The target is a bacterial glutathione S-transferase domain protein.

Target sequence: MKLHWSPKSPFVRKVMVCAHELDIAGQLTLVRSVAAMLKPNPQLMADNPLSKIPTLMLDDGRTLFDSVVICEYLDHLAGGSLFPREGDARWRALRWHALGNGLLDVLILWRNEREREVPLGALQDAFALKTKASLMLLEQEVEMLAKAPLSIGHVAIGCALGYTDYRFASLEWRSRAPQLTHWFAELSKRPSFVATEVAEG

Starting minibinder: SWTRSEIRRLADFLKNVFYDEKDSRIRAAVAALSELASGESDAESTAARLRELIRALGSGDDLSLTARFARAMLEKYLRRIEGR

This is the structural model for those sequences.
Amino acid sequence: MKLHWSPKSPFVRKVMVCAHELDIAGQLTLVRSVAAMLKPNPQLMADNPLSKIPTLMLDDGRTLFDSVVICEYLDHLAGGSLFPREGDARWRALRWHALGNGLLDVLILWRNEREREVPLGALQDAFALKTKASLMLLEQEVEMLAKAPLSIGHVAIGCALGYTDYRFASLEWRSRAPQLTHWFAELSKRPSFVATEVAEG
Amino acid sequence: SWTRSEIRRLADFLKNVFYDEKDSRIRAAVAALSELASGESDAESTAARLRELIRALGSGDDLSLTARFARAMLEKYLRRIEGR
Repeated sequence: MKLHWSPKSPFVRKVMVCAHELDIAGQLTLVRSVAAMLKPNPQLMADNPLSKIPTLMLDDGRTLFDSVVICEYLDHLAGGSLFPREGDARWRALRWHALGNGLLDVLILWRNEREREVPLGALQDAFALKTKASLMLLEQEVEMLAKAPLSIGHVAIGCALGYTDYRFASLEWRSRAPQLTHWFAELSKRPSFVATEVAEG
Repeated sequence: SWTRSEIRRLADFLKNVFYDEKDSRIRAAVAALSELASGESDAESTAARLRELIRALGSGDDLSLTARFARAMLEKYLRRIEGR
């Protein structure tokens, strides 16, 4: 299988963390693909018209996207349990994934707005409020995260916090979220997170 | 108690979301919630206090984004307390 990939994308990181946790990272052939909001990539668009990474290319010519669909496919392929199959455990994992993935969406949009020639102040204020509220909700729920088995929710939240450190270090979120800080430090020791740390390139 | 636990959760949430907020109405609401969370109160008296804080933040479309969010959070917890 081939994956349109970047060392900088937190959504790509989410797929790679899953692949490492499932012990199937070796089944992925990584294709370095540039995906920029203002610069569609025609080679990537041939496989995904949205010009987004990650995009998974199956050996039979089919493609899968976006990152959550790819993660569930890999989990199913490996017979894993990152996506609980039923009950409250499933809905909790999916809701935590939506929070982490949604926070990543906010941070990507905010980073792109910061880099505009004339950023919109109201838009940046909205991104900042959403980010702070999301982090405080995570702080209030992290005791439940720590008790639950590793899931796609934990992976998405870990990628979101890692991206926050990478692009939004000035938020200094740890002082207001001591329990989340401890949880993330422990999560970050996992080989899957060590192997997938965000890098320039 | 359940009511005290919910008020503490709300107070901590708003305090940390609005740590750099300059709107005096929001700051007053956060301070009042912190005081309420440290005391003993039944569900009825807590609901009455939340209604007062909601009124103090104001209403309508002229509220700032942060004031509207603070009000919405107070209303949410009021409903949870009243439904218990």

All structures and binding outcomes here come from computation, and none has been measured.

The predicted interaction between the target and the F13->V mutant suffers badly. In the parent, here the starting design, F13 on helix 1 lies against the target's A133, M136, L137 and Q140. The mutant has no reliable bound pose, so its contacts are unknown, but valine is probably too short to cover this largely nonpolar patch.

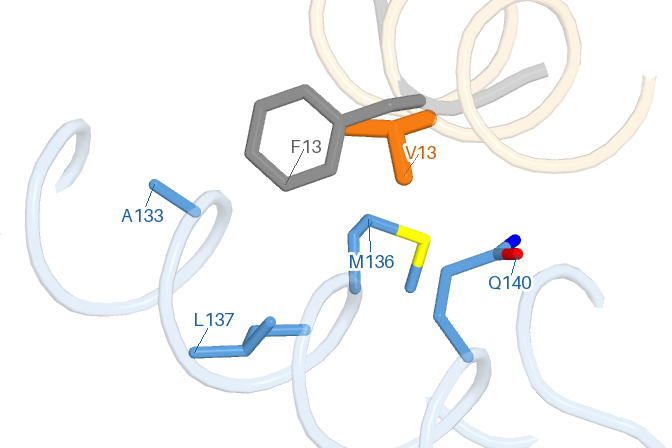
F13->V beside target A133, M136, L137 and Q140, with the old side chain gray, the new one orange and target residues blue. Here and below, any dashes link polar atoms that lie close in one sampled model; the text follows the consensus of the predictions, so the two can differ.

The binder with Y19->V should bind the target far less avidly than the parent. Y19, in the loop after helix 1, rests against target R176. With valine, no convincing complex emerges. A tyrosine ring offers arginine a broad, flat surface that a small branched side chain presumably cannot supply.

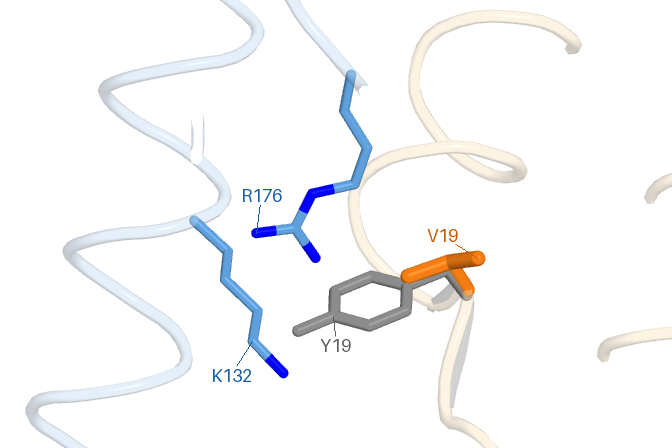
Y19->V with target K132 and R176.

Under E6->L, predicted binding to the target is better. Neither residue at this helix 1 position keeps a steady hold on the target, but elsewhere binder Y19 now meets target K132, and binder T66 meets target L129. The effect seems indirect, perhaps through leucine's preference for helices. This mutant becomes the parent.

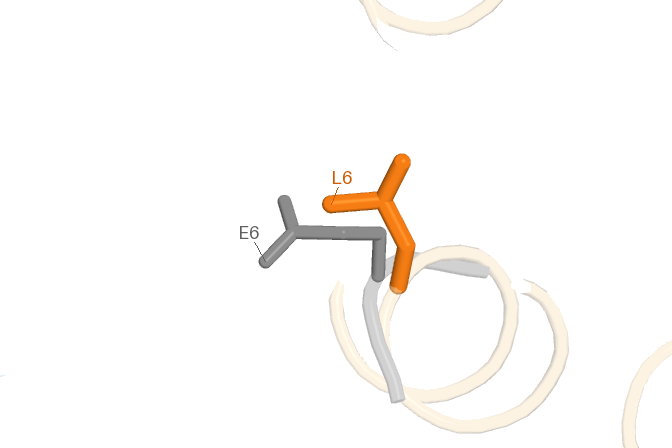
E6->L, with no target residue near enough to draw.

All told, the D20->E mutant is predicted to bind the target more weakly. Both acids form a salt bridge from the binder's loop to target K132, so the contacts do not explain the loss. The longer, more flexible glutamate may suit the loop less well.

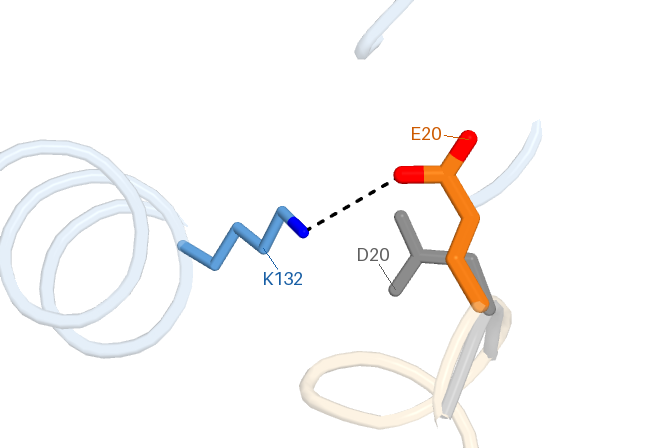
D20->E with target K132.

The modelled interaction between the target and the N16->F + Y19->F mutant suffers severely. In the parent, N16 on helix 1 touches target M136 and R176, while Y19 touches target K132 and R176. The mutant cannot be placed on the target with confidence. A bulky ring at 16 or the missing hydroxyl at 19 could be responsible, and the pair does not separate them.

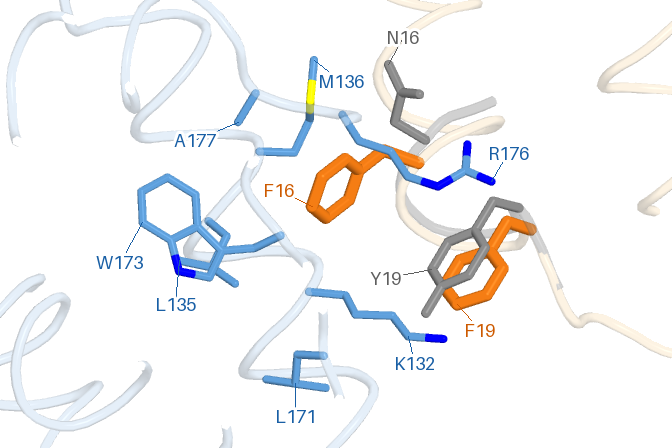
N16->F + Y19->F amid target residues including K132, M136 and R176.

The binder with N16->Y is expected to bind much less avidly than the parent. Tyrosine still touches target M136 and R176, but its neighbors shift. Binder V17 gives up its packing against target K132 and M136, gaining a backbone hydrogen bond to K132. Binder Y19 leaves K132 and gains a hydrogen bond to R176. The large ring seems to disturb a close fit that the new bonds do not make up for.

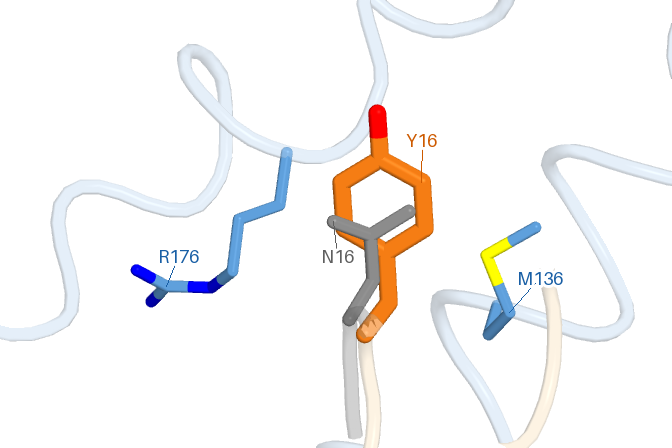
N16->Y with target M136 and R176.

Under Y19->D, computed binding is far worse. Aspartate trades the ring's packing against target K132 and R176 for salt bridges to both, and binder L65 on helix 4 loses touch with target A126. Complementary charge is evidently not enough. As with valine, the result suggests that the ring's surface matters here.

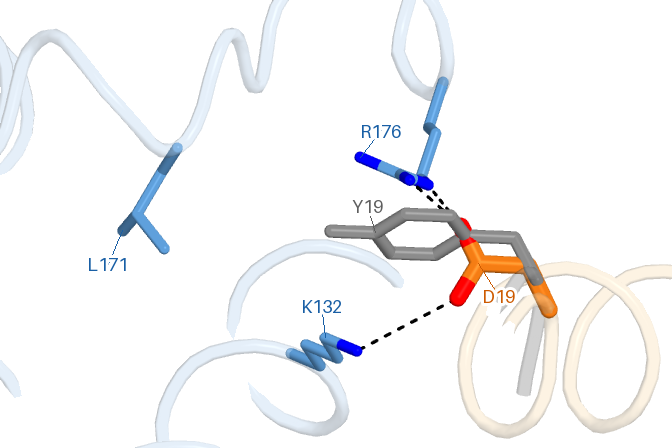
Y19->D with target K132, L171 and R176.

The F13->Q mutant is predicted to bind the target much more weakly. The parent's ring spans target A133, M136, L137 and Q140, whereas the mutant yields no dependable pose. Glutamine is longer than valine, but polar and flexible, and is likely a poor substitute for a broad hydrophobic face.

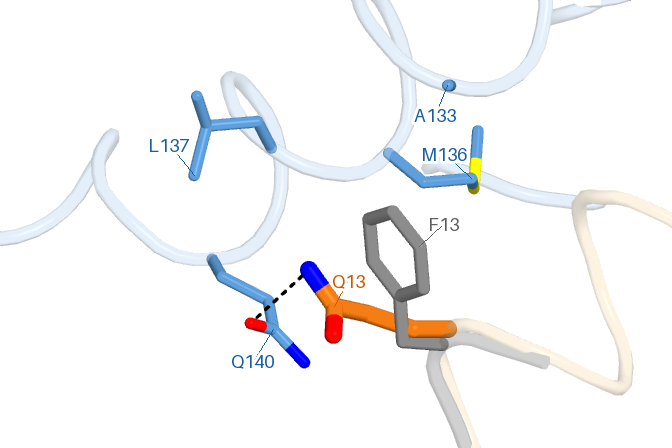
F13->Q with target A133, M136, L137 and Q140.

The predicted interaction between the target and the F13->Y + R80->K mutant benefits. Y13 keeps the ring's contacts with target A133, M136, L137 and Q140 and adds a hydrogen bond to the backbone of A133. Position 80, on helix 4, has no steady target contact before or after. The new bond is a plausible cause, though neither replacement is tested alone. Both pass into the new parent.

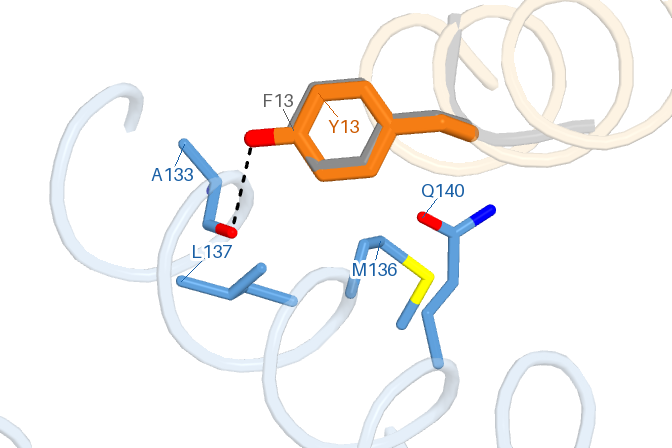
F13->Y with target A133, M136, L137 and Q140.

The binder with Y19->W + L65->F should bind less avidly than the parent. W19 stays against target R176 but lets go of K132. F65 retains leucine's contacts with target A126 and L129 and also reaches D125, while neighboring binder T66 loses L129. Either larger side chain may be unsettling the fit.

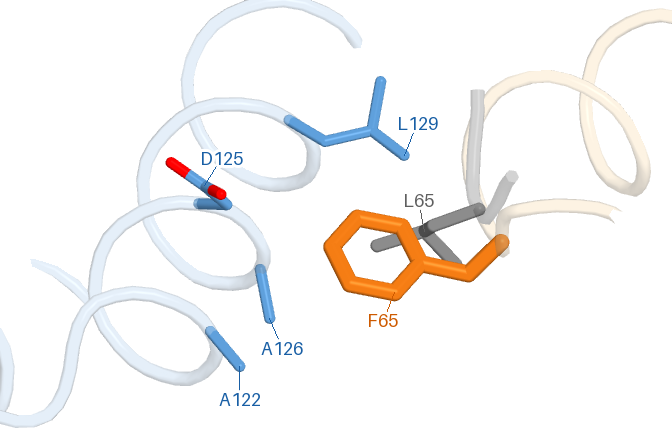
L65->F with target A122, D125, A126 and L129.

Under Y13->H, modelled binding is much worse. Histidine touches only target M136, forfeiting A133, L137, Q140 and the hydrogen bond to the A133 backbone. Binder Y19 also slips off target K132. Being aromatic does not appear to suffice, probably because this ring is smaller and more polar than that of phenylalanine or tyrosine.

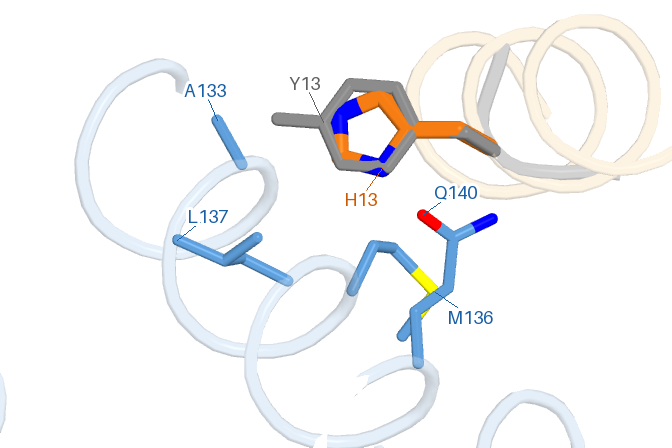
Y13->H with target A133, M136, L137 and Q140.

All told, the T66->N mutant is predicted to bind the target more strongly. On helix 4, T66 leans against target L129, which N66 only grazes. Meanwhile, binder F18 on helix 1 comes into contact with L129. The gain may come from letting this ring settle against the leucine, a better hydrophobic partner for it than threonine. N66 is carried into the new parent.

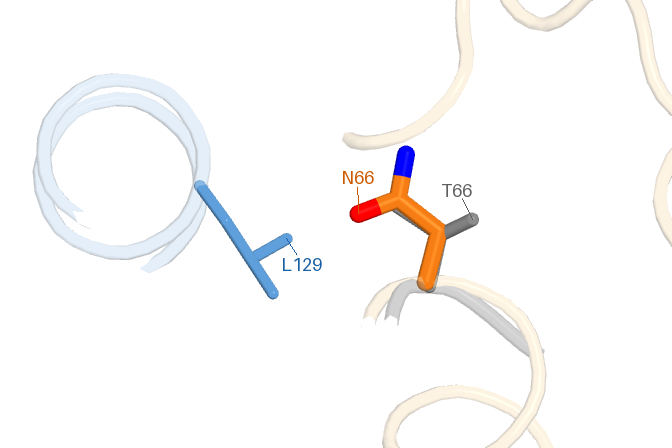
T66->N with target L129.

The computed interaction between the target and the V17->Y + Y19->Q mutant suffers greatly. In the parent, V17 on helix 1 fits against target K132 and M136, next to Y19 against K132 and R176. No trustworthy pose is found for the mutant. Losing the ring at 19 matches earlier setbacks, but crowding at 17 may also contribute.

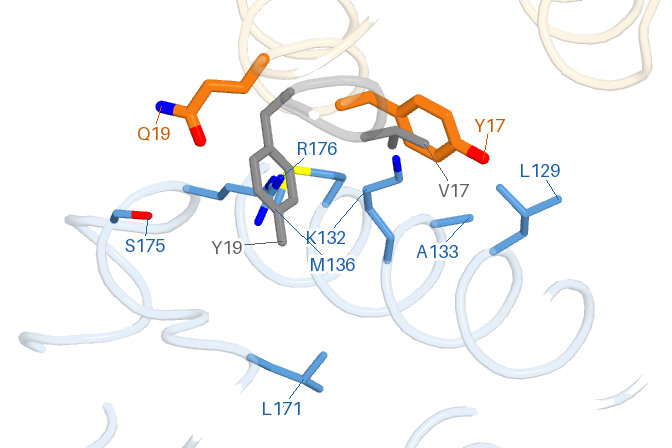
V17->Y + Y19->Q amid target residues including K132, M136 and R176.

The binder with R9->H is expected to bind less avidly than the parent. Like arginine, histidine at this helix 1 position lies against target Q140 and hydrogen-bonds to it through the binder's backbone. It even adds a further hydrogen bond to Q140. However, binder F18 loses target L129, hinting at a shift that costs more than the bond returns.

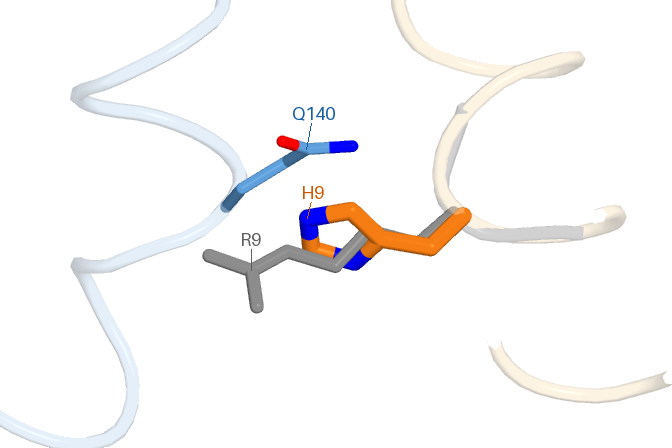
R9->H with target Q140.

Under Y13->F + N16->D, predicted binding is far worse. F13 still covers target A133, M136, L137 and Q140, but without the hydrogen bond to the A133 backbone. D16 touches target M136 and R176 as asparagine does, with no salt bridge. Since earlier parents tolerate F13, a charge beside the methionine is a reasonable suspect, though its share of the loss is not isolated.

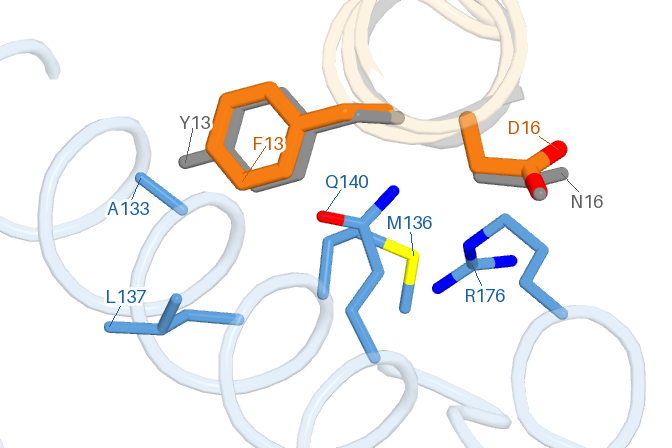
Y13->F + N16->D with target A133, M136, L137, Q140 and R176.

The D20->G mutant is predicted to bind the target more weakly. Glycine removes the salt bridge to target K132 and makes no lasting contact of its own, and binder F18 parts from target L129. Together with the glutamate result, this suggests that both the charge and the shape of aspartate suit the loop.

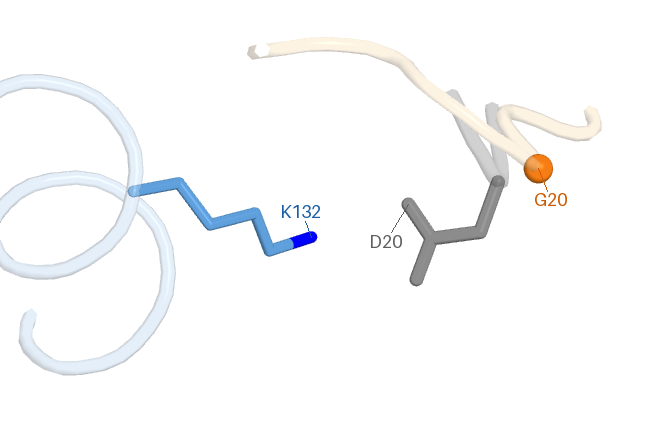
D20->G with target K132.

The modelled interaction between the target and the R9->K mutant is essentially unaffected. Lysine preserves both the backbone hydrogen bond to target Q140 and the packing against it, so either long, basic side chain seems to serve. The parent keeps R9.

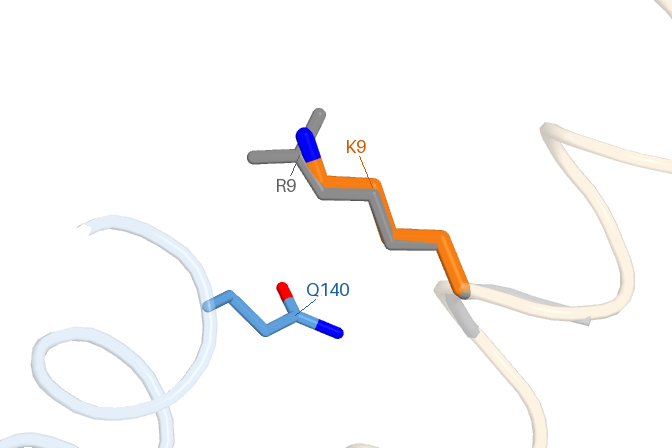
R9->K with target Q140.

The best design overall carries E6->L + F13->Y + T66->N + R80->K. It is predicted to bind far better than the starting design, and its interface is modelled with confidence.

Final minibinder: SWTRSLIRRLADYLKNVFYDEKDSRIRAAVAALSELASGESDAESTAARLRELIRALGSGDDLSLNARFARAMLEKYLRKIEGR

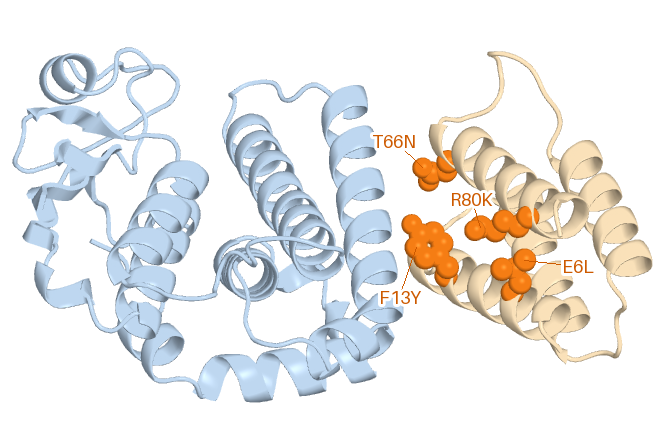
The final complex, with the target pale blue, the binder pale orange and side chains that differ from the start as orange spheres.

The predictions favor a binder that covers the target's helical surface from A126 to Q140 and reaches R176. Binder position 13 calls for a large, mostly hydrophobic ring over target A133, M136, L137 and Q140, with tyrosine also able to bond to the A133 backbone. Tyrosine is preferred at 19, against target K132 and R176, and aspartate at 20, paired with K132. Compact, uncharged N16 and V17 sit against target M136, while arginine or lysine at 9 meets Q140.

Around target L129, the favored arrangement has hydrophobic binder residues F18, L65 and F69, with asparagine at 66. Away from the interface, leucine is preferred to glutamate at 6. The predictions argue against valine, glutamine or histidine at 13, a bulky ring at 16, small side chains at 19, glutamate or glycine at 20, and histidine at 9. Added hydrogen bonds and salt bridges do not improve predicted binding in these mutants when existing packing is lost along the way.